# Editing a nanobody against a DUF2442 domain-containing protein

The target was a DUF2442 domain-containing protein from Rhodospirillales.

Target sequence: MDQPRVAAVEALSDTLSVAVTWIDGTREVVDLSEPIRRFTMLRPLADPTLFAQVKVVAWGWAIGWGDAEDPDIDYPADRLWQRAQDQRRAAA

Starting nanobody, numbered sequentially rather than by an antibody scheme: QLQLVESGGGLVQAGGSLRLSCTASGFNQAAGWFRQGPGKEREFVASISWSGDYTNYADSVKGRFTISRDNAKNTLYLQMNSLKSEDTAVYYCAAARYRFSFGSYSEGFYAYWGKGTRVTVSS

Backbone model:
Amino acid sequence: MDQPRVAAVEALSDTLSVAVTWIDGTREVVDLSEPIRRFTMLRPLADPTLFAQVKVVAWGWAIGWGDAEDPDIDYPADRLWQRAQDQRRAAA
Amino acid sequence: QLQLVESGGGLVQAGGSLRLSCTASGFNQAAGWFRQGPGKEREFVASISWSGDYTNYADSVKGRFTISRDNAKNTLYLQMNSLKSEDTAVYYCAAARYRFSFGSYSEGFYAYWGKGTRVTVSS
Repeated sequence: MDQPRVAAVEALSDTLSVAVTWIDGTREVVDLSEPIRRFTMLRPLADPTLFAQVKVVAWGWAIGWGDAEDPDIDYPADRLWQRAQDQRRAAA
Repeated sequence: QLQLVESGGGLVQAGGSLRLSCTASGFNQAAGWFRQGPGKEREFVASISWSGDYTNYADSVKGRFTISRDNAKNTLYLQMNSLKSEDTAVYYCAAARYRFSFGSYSEGFYAYWGKGTRVTVSS
């Protein structure tokens, strides 16, 4: 996918993962537990109640938690897509 | 509407250095630099979080270019060292709509764009 964009996102809070629907209609699960452990600004997302509030922001160029117009925590679609690619390669 | 103004472009010899600046009257968003060489599509150069703590670079510029910002001066910088003829381009400053902790390599992430400043690297 050239310049990935998110059409829909759902939390899978048990595993700190998101079910992502891309704008081309494809769907996959992306595990965010490692970046949540690695990046201090993402660490609050280890709370499943906060994680469950994920939504599409920036017209699909990111996912975010908090206010849809000014999210407190964010994750760009291109980083999310790269993680999805890396997950597929590791599972192969 | 945020207005981004780039400056610092010019003619420089290969191996030389140049620093680009981008200013606005309220520059508190995640930001990036993109460039468009002759006959090419615009490409990602570097991005920086609104806080300045997280940066990313295109592979072609890693180790040579440094993105930075001074939020007190509402200014974004691109320090370009060891310039090559392939770096000849119009360089664009871009800003996201929101503060975002990460920048992006995708042009659509950015809501505001400068008019560009030209860099020409002679051999």

Every structure and outcome here reflects a computational prediction of the interface, not a laboratory measurement.

## Ser101Gly + Ser104Val

The Ser101Gly + Ser104Val candidate was predicted to be a far weaker binder than the starting design, which remained the current lead. The binder's Ser101 had made a backbone hydrogen bond to target Asp74, and its Ser104 had hydrogen-bonded to target Asp78. With both replaced, the nanobody could not be placed reliably. Added flexibility or a bulky branched side chain may have been responsible.

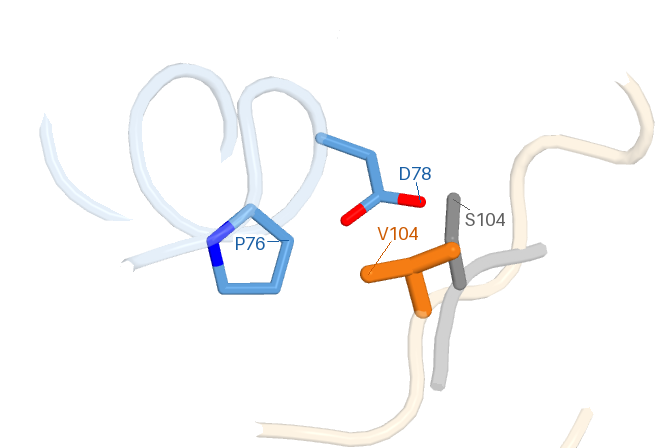
Ser104Val beside target Pro76 and Asp78, with the old side chain gray, the new one orange and target residues blue. Only one of the repeated predictions is pictured each time, with dashes for its possible hydrogen bonds; only those that persist from model to model count as bonds in the text.

## Tyr98Trp

The Tyr98Trp candidate was expected to bind less avidly than the current lead and was dropped. Tyrosine had rested against target Ala58, Glu69 and Pro71. Tryptophan exchanged Glu69 for packing and a hydrogen bond with Asp74. The larger ring perhaps fitted this surface less well, despite the new bond.

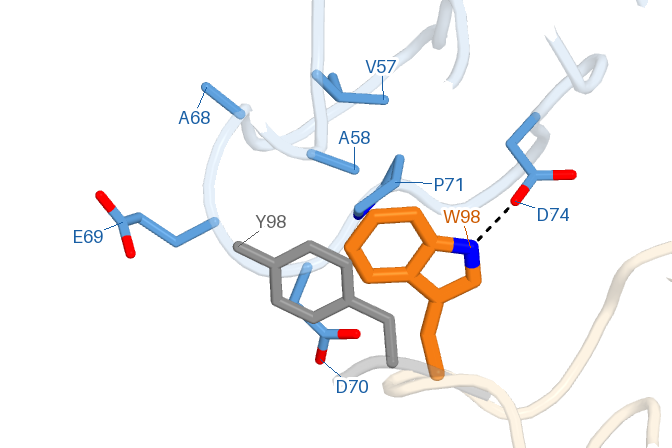
Tyr98Trp with target Ala58, Glu69, Pro71 and Asp74.

## Ser101His

For Ser101His, the model expected binding to fall, so serine stayed. Histidine kept the backbone bond to target Asp74, added a side-chain bond to it and touched target Met41. However, binder Phe109 lost contact with target Pro76, suggesting that accommodating the ring disturbed the loop farther along.

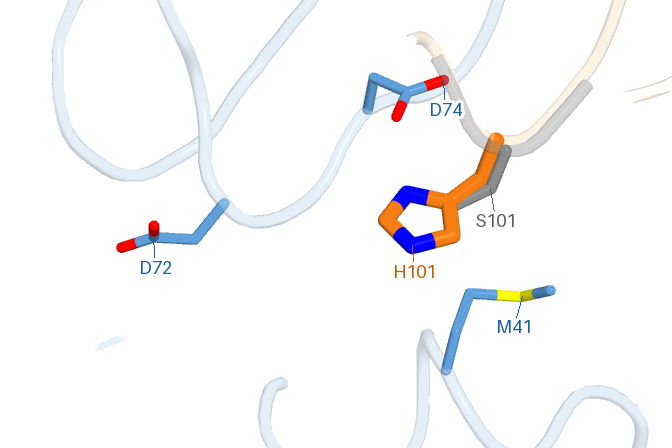
Ser101His with target Met41, Asp72 and Asp74.

## Arg97Trp + Ser101Lys

With Arg97Trp + Ser101Lys, predicted binding deteriorated, and neither edit was kept. Tryptophan lay against target Trp59, as arginine had. Lysine retained the backbone bond and packed against target Met41 and Asp74, but formed no salt bridge. Binder Tyr98 and Phe109 lost target Pro71 and Pro76, respectively, which may have outweighed the gains.

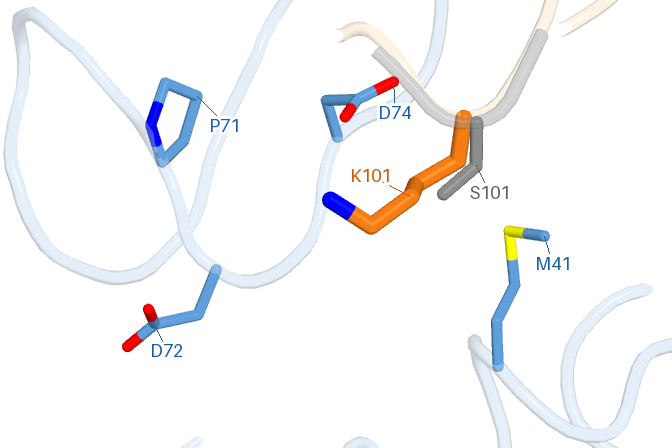
Ser101Lys with target Met41, Pro71, Asp72 and Asp74.

## Tyr98Phe + Phe100Asn

Tyr98Phe + Phe100Asn gave a better predicted binder, which became the current lead. Without its hydroxyl, the ring at 98 kept target Pro71 and exchanged Ala58 and Glu69 for Val57 and Asp74. Binder Phe100 had only grazed the target. Asparagine instead nestled against target Met41 and Ile73, hydrogen-bonded to the backbone of Asp72 and paired backbone to backbone with Asp74.

Binder Asn56 and Gly103 also engaged target Arg79, although binder Phe102 left target Pro76. A compact amide plausibly suited the target's exposed backbone, but neither edit could be credited alone.

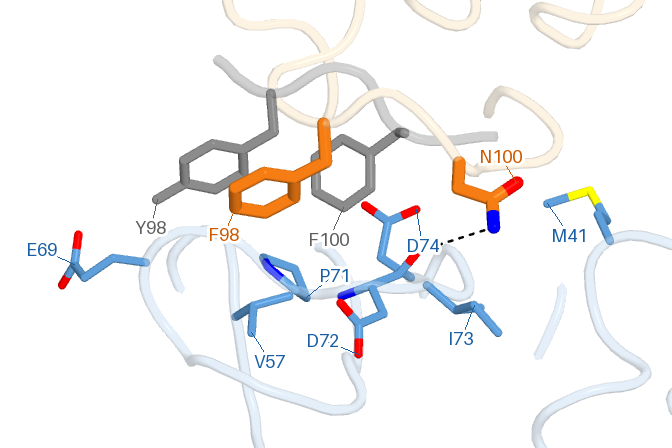
Tyr98Phe + Phe100Asn with target Met41, Val57 and Pro71 through Asp74.

## Phe98Tyr + Ser104Glu

The prediction for Phe98Tyr + Ser104Glu was strongly unfavorable, and the pair was discarded. No dependable complex emerged. Tyrosine had been tolerated in the starting design, so suspicion fell on glutamate, which would put a negative charge where serine had bonded to the target's acidic Asp78.

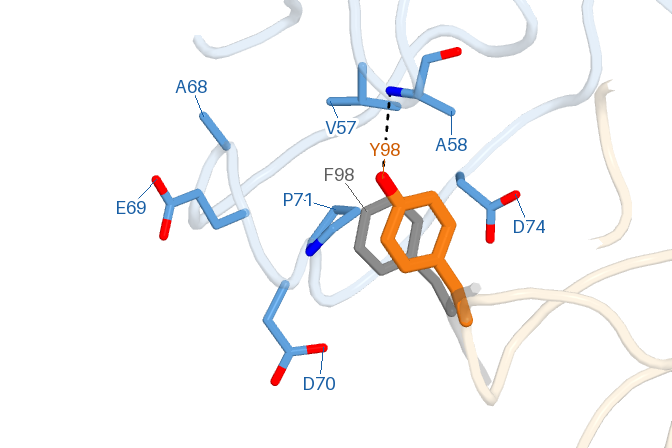
Phe98Tyr with target Val57, Glu69, Pro71 and Asp74.

## Ser47Asp + Ser101Ile

The Ser47Asp + Ser101Ile candidate was modelled as a weaker binder than the current lead and was set aside. Aspartate turned a hydrogen bond with target Arg79 into a salt bridge. Isoleucine touched target Met41 and Ile73 but, lacking serine's hydroxyl, bonded to Asp74 only through its backbone. Binder Asn100 lost its bonds to the target backbone, possibly costing more than the salt bridge supplied.

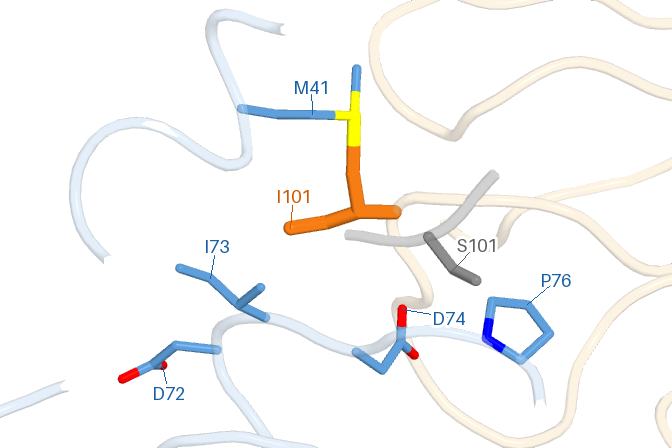
Ser101Ile with target Met41, Ile73 and Asp74.

## Asn100Leu

The Asn100Leu candidate was predicted to bind less avidly, so asparagine stayed. Leucine preserved the backbone pairing with target Asp74 and lay against Asp72 and Ile73, but its hydrocarbon side chain could not bond to the Asp72 backbone. Binder Asn56 and Gly103 also released target Arg79. Since leucine and asparagine are similar in size, the amide itself appeared to matter.

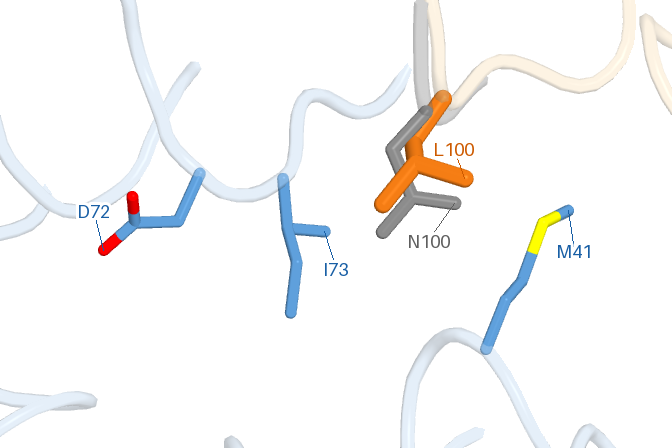
Asn100Leu with target Met41, Asp72 and Ile73.

## Phe102Ser + Tyr105Phe

For Phe102Ser + Tyr105Phe, the model expected binding to fall sharply, and the current lead stood. Binder Phe102 had sat among target Phe39, Met41, Leu42 and Tyr75, while binder Tyr105 had met target Asp78. The candidate found no convincing binding position. Removing a ring from that hydrophobic patch seemed the likelier cause, though the edits were not separated.

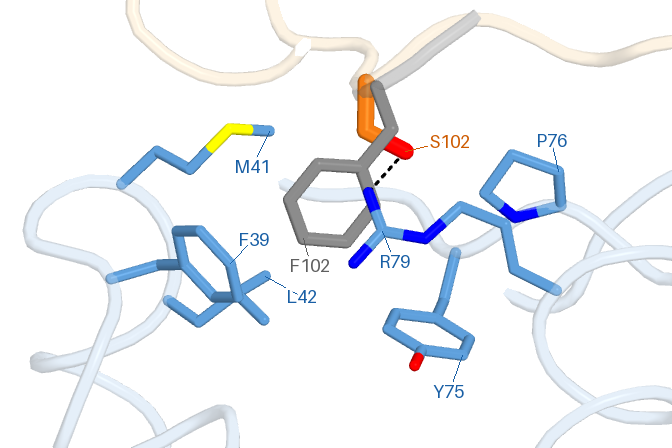
Phe102Ser with target Phe39, Met41, Leu42 and Tyr75.

## Ser104Ala

With Ser104Ala, predicted binding improved, and the candidate became the current lead. Alanine stayed against target Pro76 but gave up serine's hydrogen bond to Asp78. Binder Ser106 then gained a hydrogen bond and packing with that aspartate. The hydroxyl at 104 was apparently dispensable because a neighbor could take over, while a methyl group suited the nonpolar proline ring.

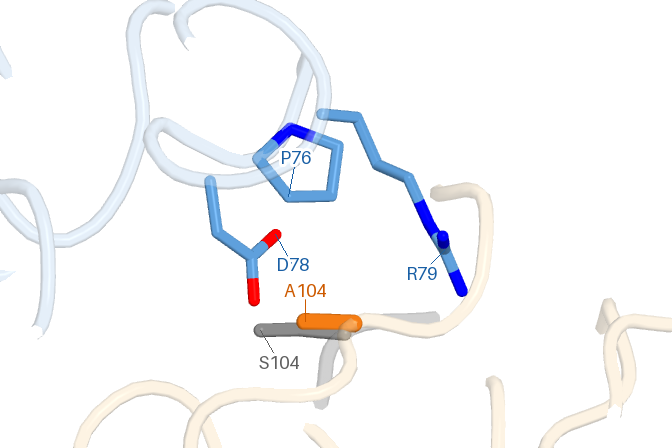
Ser104Ala with target Pro76, Asp78 and Arg79.

## Tyr105Ser

Tyr105Ser gave a poorer predicted binder and was not retained. Serine kept the backbone bond to target Asp78 and replaced tyrosine's packing with a side-chain hydrogen bond. Binder Ser106, however, lost its hold on that aspartate, so the new hydroxyl may have displaced a more useful partner.

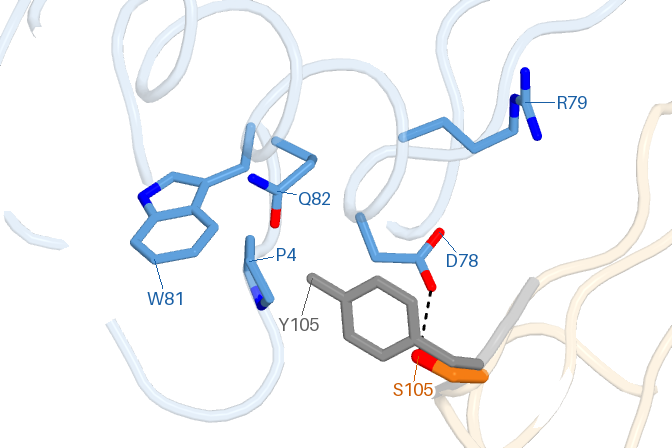
Tyr105Ser with target Pro4, Asp78, Arg79 and Trp81.

## Asn100Lys + Ala104Ser

The computed verdict on Asn100Lys + Ala104Ser was unfavorable, leaving the current lead unchanged. Lysine kept the backbone pairing with target Asp74 but lost asparagine's contacts with Asp72 and Ile73. The restored serine reclaimed target Asp78 as binder Ser106 let go, reversing the earlier rearrangement. Either edit could have contributed.

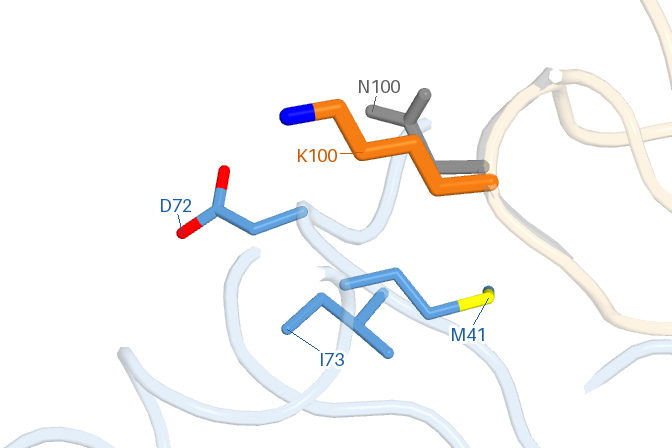
Asn100Lys with target Met41, Asp72 and Ile73.

## Ser101Asn

The Ser101Asn candidate was predicted to be a stronger binder and became the current lead. Asparagine hydrogen-bonded to target Asp74, as serine had, and also packed against it. Binder Asn100 regained contact with target Met41, while binder Phe98 lost one with target Asp70. A modestly larger polar group seemed to fill the space without the disturbance seen with histidine.

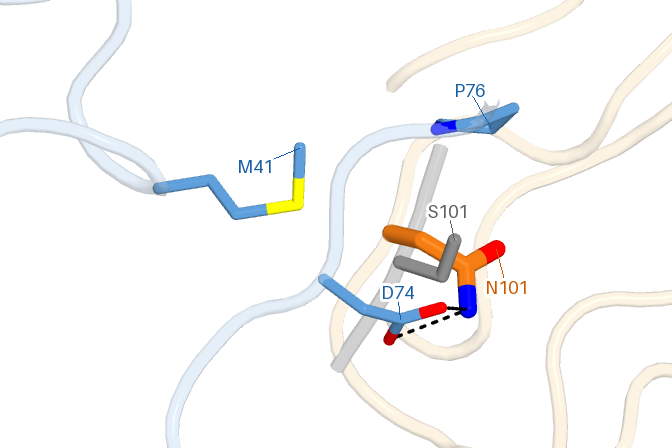
Ser101Asn with target Met41, Asp74 and Pro76.

## Asn100Ser

The Asn100Ser candidate was expected to bind less avidly and was dropped. Serine hydrogen-bonded to target Asp74 but lost asparagine's bonds to the target backbone and its packing with Met41 and Ile73. Binder Ser47 and Asn56 also left target Arg79. Polarity alone was apparently insufficient without the amide's reach.

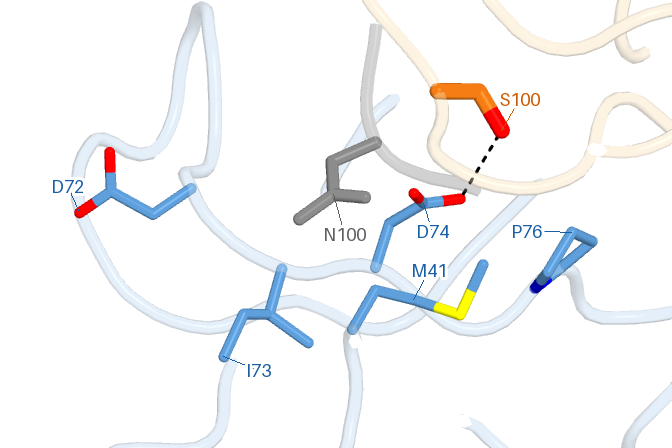
Asn100Ser with target Met41, Asp72, Ile73 and Asp74.

## Asn100Val

For Asn100Val, the model expected binding to fall steeply, so asparagine again stayed. Valine merely rested against target Asp74, making none of asparagine's hydrogen bonds. Binder Phe98 moved from target Val57 to Ala58 and Trp59, and binder Ser47 and Asn56 lost target Arg79. These scattered changes suggested that the branched, nonpolar residue altered how the nanobody sat.

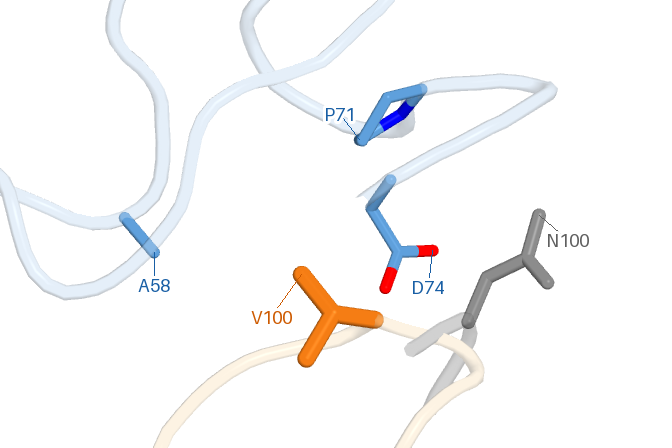
Asn100Val with target Ala58, Pro71 and Asp74, the old binder overlaid on the new pose.

## Asn101Ser + Tyr105Thr

With Asn101Ser + Tyr105Thr, predicted binding deteriorated greatly, and both edits were discarded. Serine kept the hydrogen bond to target Asp74 but lost the packing. Threonine bonded to target Asp78 without tyrosine's packing or its bond to that residue's backbone. Binder Ser47, Asn56 and Gly103 all lost target Arg79. Removing the ring may have compounded the reversal of a helpful edit.

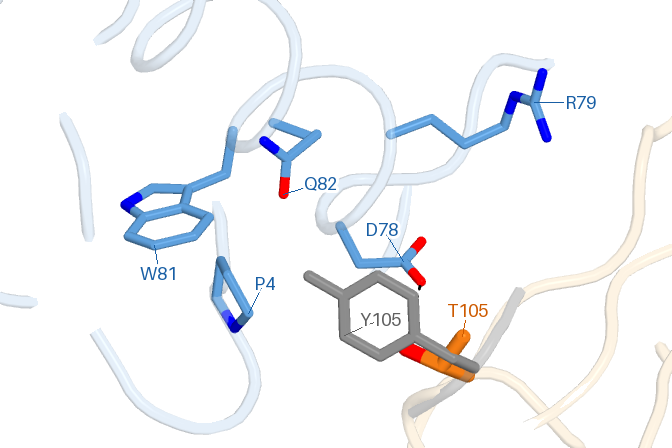
Tyr105Thr with target Pro4, Asp78, Arg79 and Trp81.

## Ser106Gln

Ser106Gln gave a binder predicted to be on par with the current lead, which was retained. Glutamine preserved the packing against target Gln3, Trp61 and Asp78 and the backbone bond to Asp78. It exchanged serine's side-chain bond to that aspartate for one to the backbone of target Pro4. Gains and losses appeared to cancel.

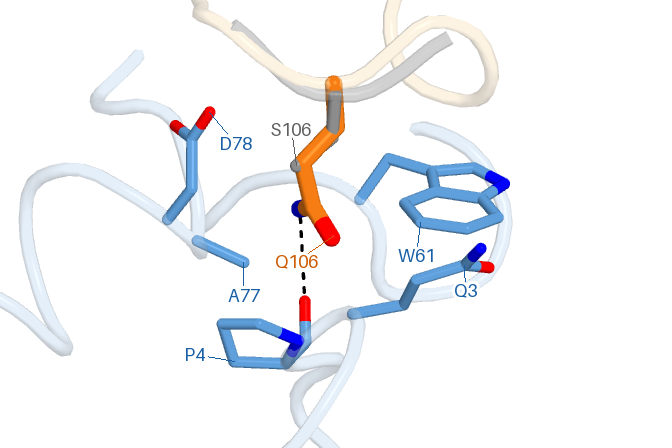
Ser106Gln with target Gln3, Pro4, Trp61 and Asp78.

## Phe98Met

The prediction for Phe98Met was unfavorable, and phenylalanine stayed. Methionine still reached target Val57, Pro71 and Asp74 but missed Glu69, which the ring touched in the current lead. Binder Phe109 also lost target Ala62. A flexible chain probably covered this surface less effectively than a flat ring.

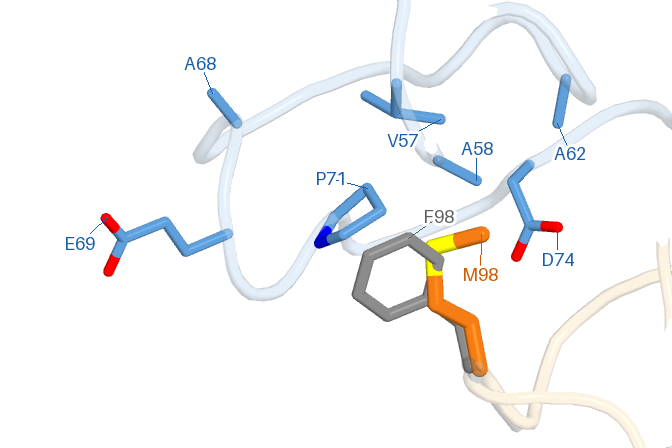
Phe98Met with target Val57, Glu69, Pro71 and Asp74.

## Asn101Leu

The Asn101Leu candidate was modelled as a much weaker binder and was rejected. Leucine abandoned target Asp74 for the hydrophobic Met41 and Leu42. Binder Asn100 lost target Met41 and its bond to the Asp72 backbone, though it gained contacts with Asp74. Replacing a hydrogen-bond donor with a hydrocarbon seemed to rearrange the neighboring interactions too.

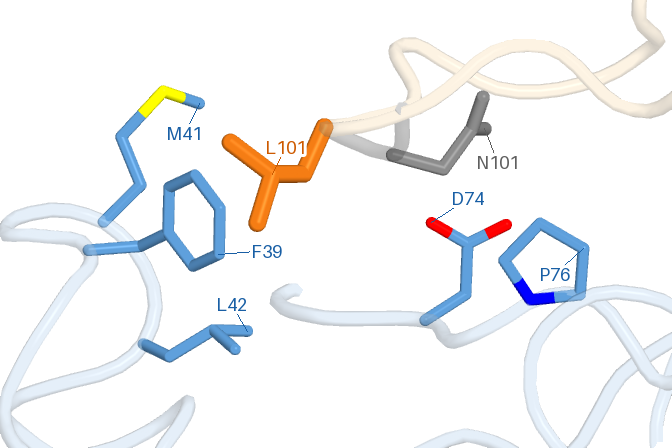
Asn101Leu with target Met41, Leu42 and Asp74.

## Tyr98Phe + Phe100Asn + Ser101Asn + Ser104Ala

The best design carried Tyr98Phe + Phe100Asn + Ser101Asn + Ser104Ala. It was predicted to bind far better than the starting nanobody, with a confidently modelled interface.

Final sequence: QLQLVESGGGLVQAGGSLRLSCTASGFNQAAGWFRQGPGKEREFVASISWSGDYTNYADSVKGRFTISRDNAKNTLYLQMNSLKSEDTAVYYCAAARFRNNFGAYSEGFYAYWGKGTRVTVSS

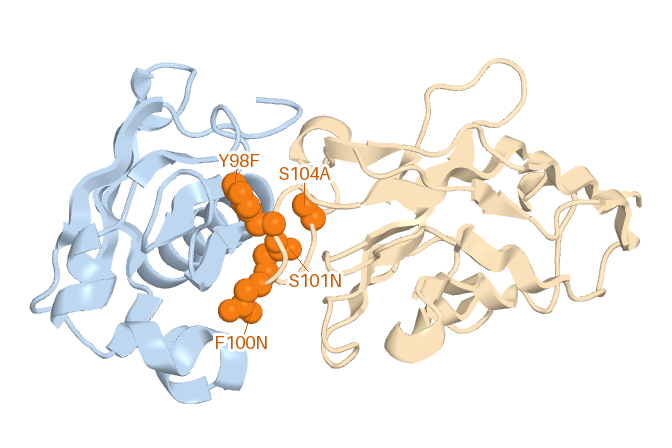
The final complex, with the target pale blue, the binder pale orange and side chains that differ from the start as orange spheres.

The predictions favored an interface carried mainly by binder residues 98 to 109. At 98, phenylalanine suited target Val57, Glu69, Pro71 and Asp74. Asparagine was preferred at 100, where it bonded to the target backbone at Asp72 and Asp74, and at 101, where it engaged Asp74. A small alanine at 104 suited target Pro76, leaving target Asp78 to binder Tyr105 and Ser106, with glutamine also tolerated at 106.

The favored design kept aromatic rings on hydrophobic surfaces: binder Tyr54 and Phe102 at the patch around target Phe39 and Met41, and binder Phe109 at target Trp61, Ala62 and Pro76. Binder Ser47, Asn56 and Gly103 held target Arg79. None of these binder positions was edited alone, so their individual importance remained an inference.

The predictions argued against tryptophan or methionine at 98, replacing the amide at 100, bulky or hydrophobic residues at 101, and small hydroxyl residues at 105. On the weaker evidence of paired edits, they also disfavored serine at 102 and valine or glutamate at 104. A new hydrogen bond or salt bridge often failed to improve predicted binding when neighboring residues lost their contacts.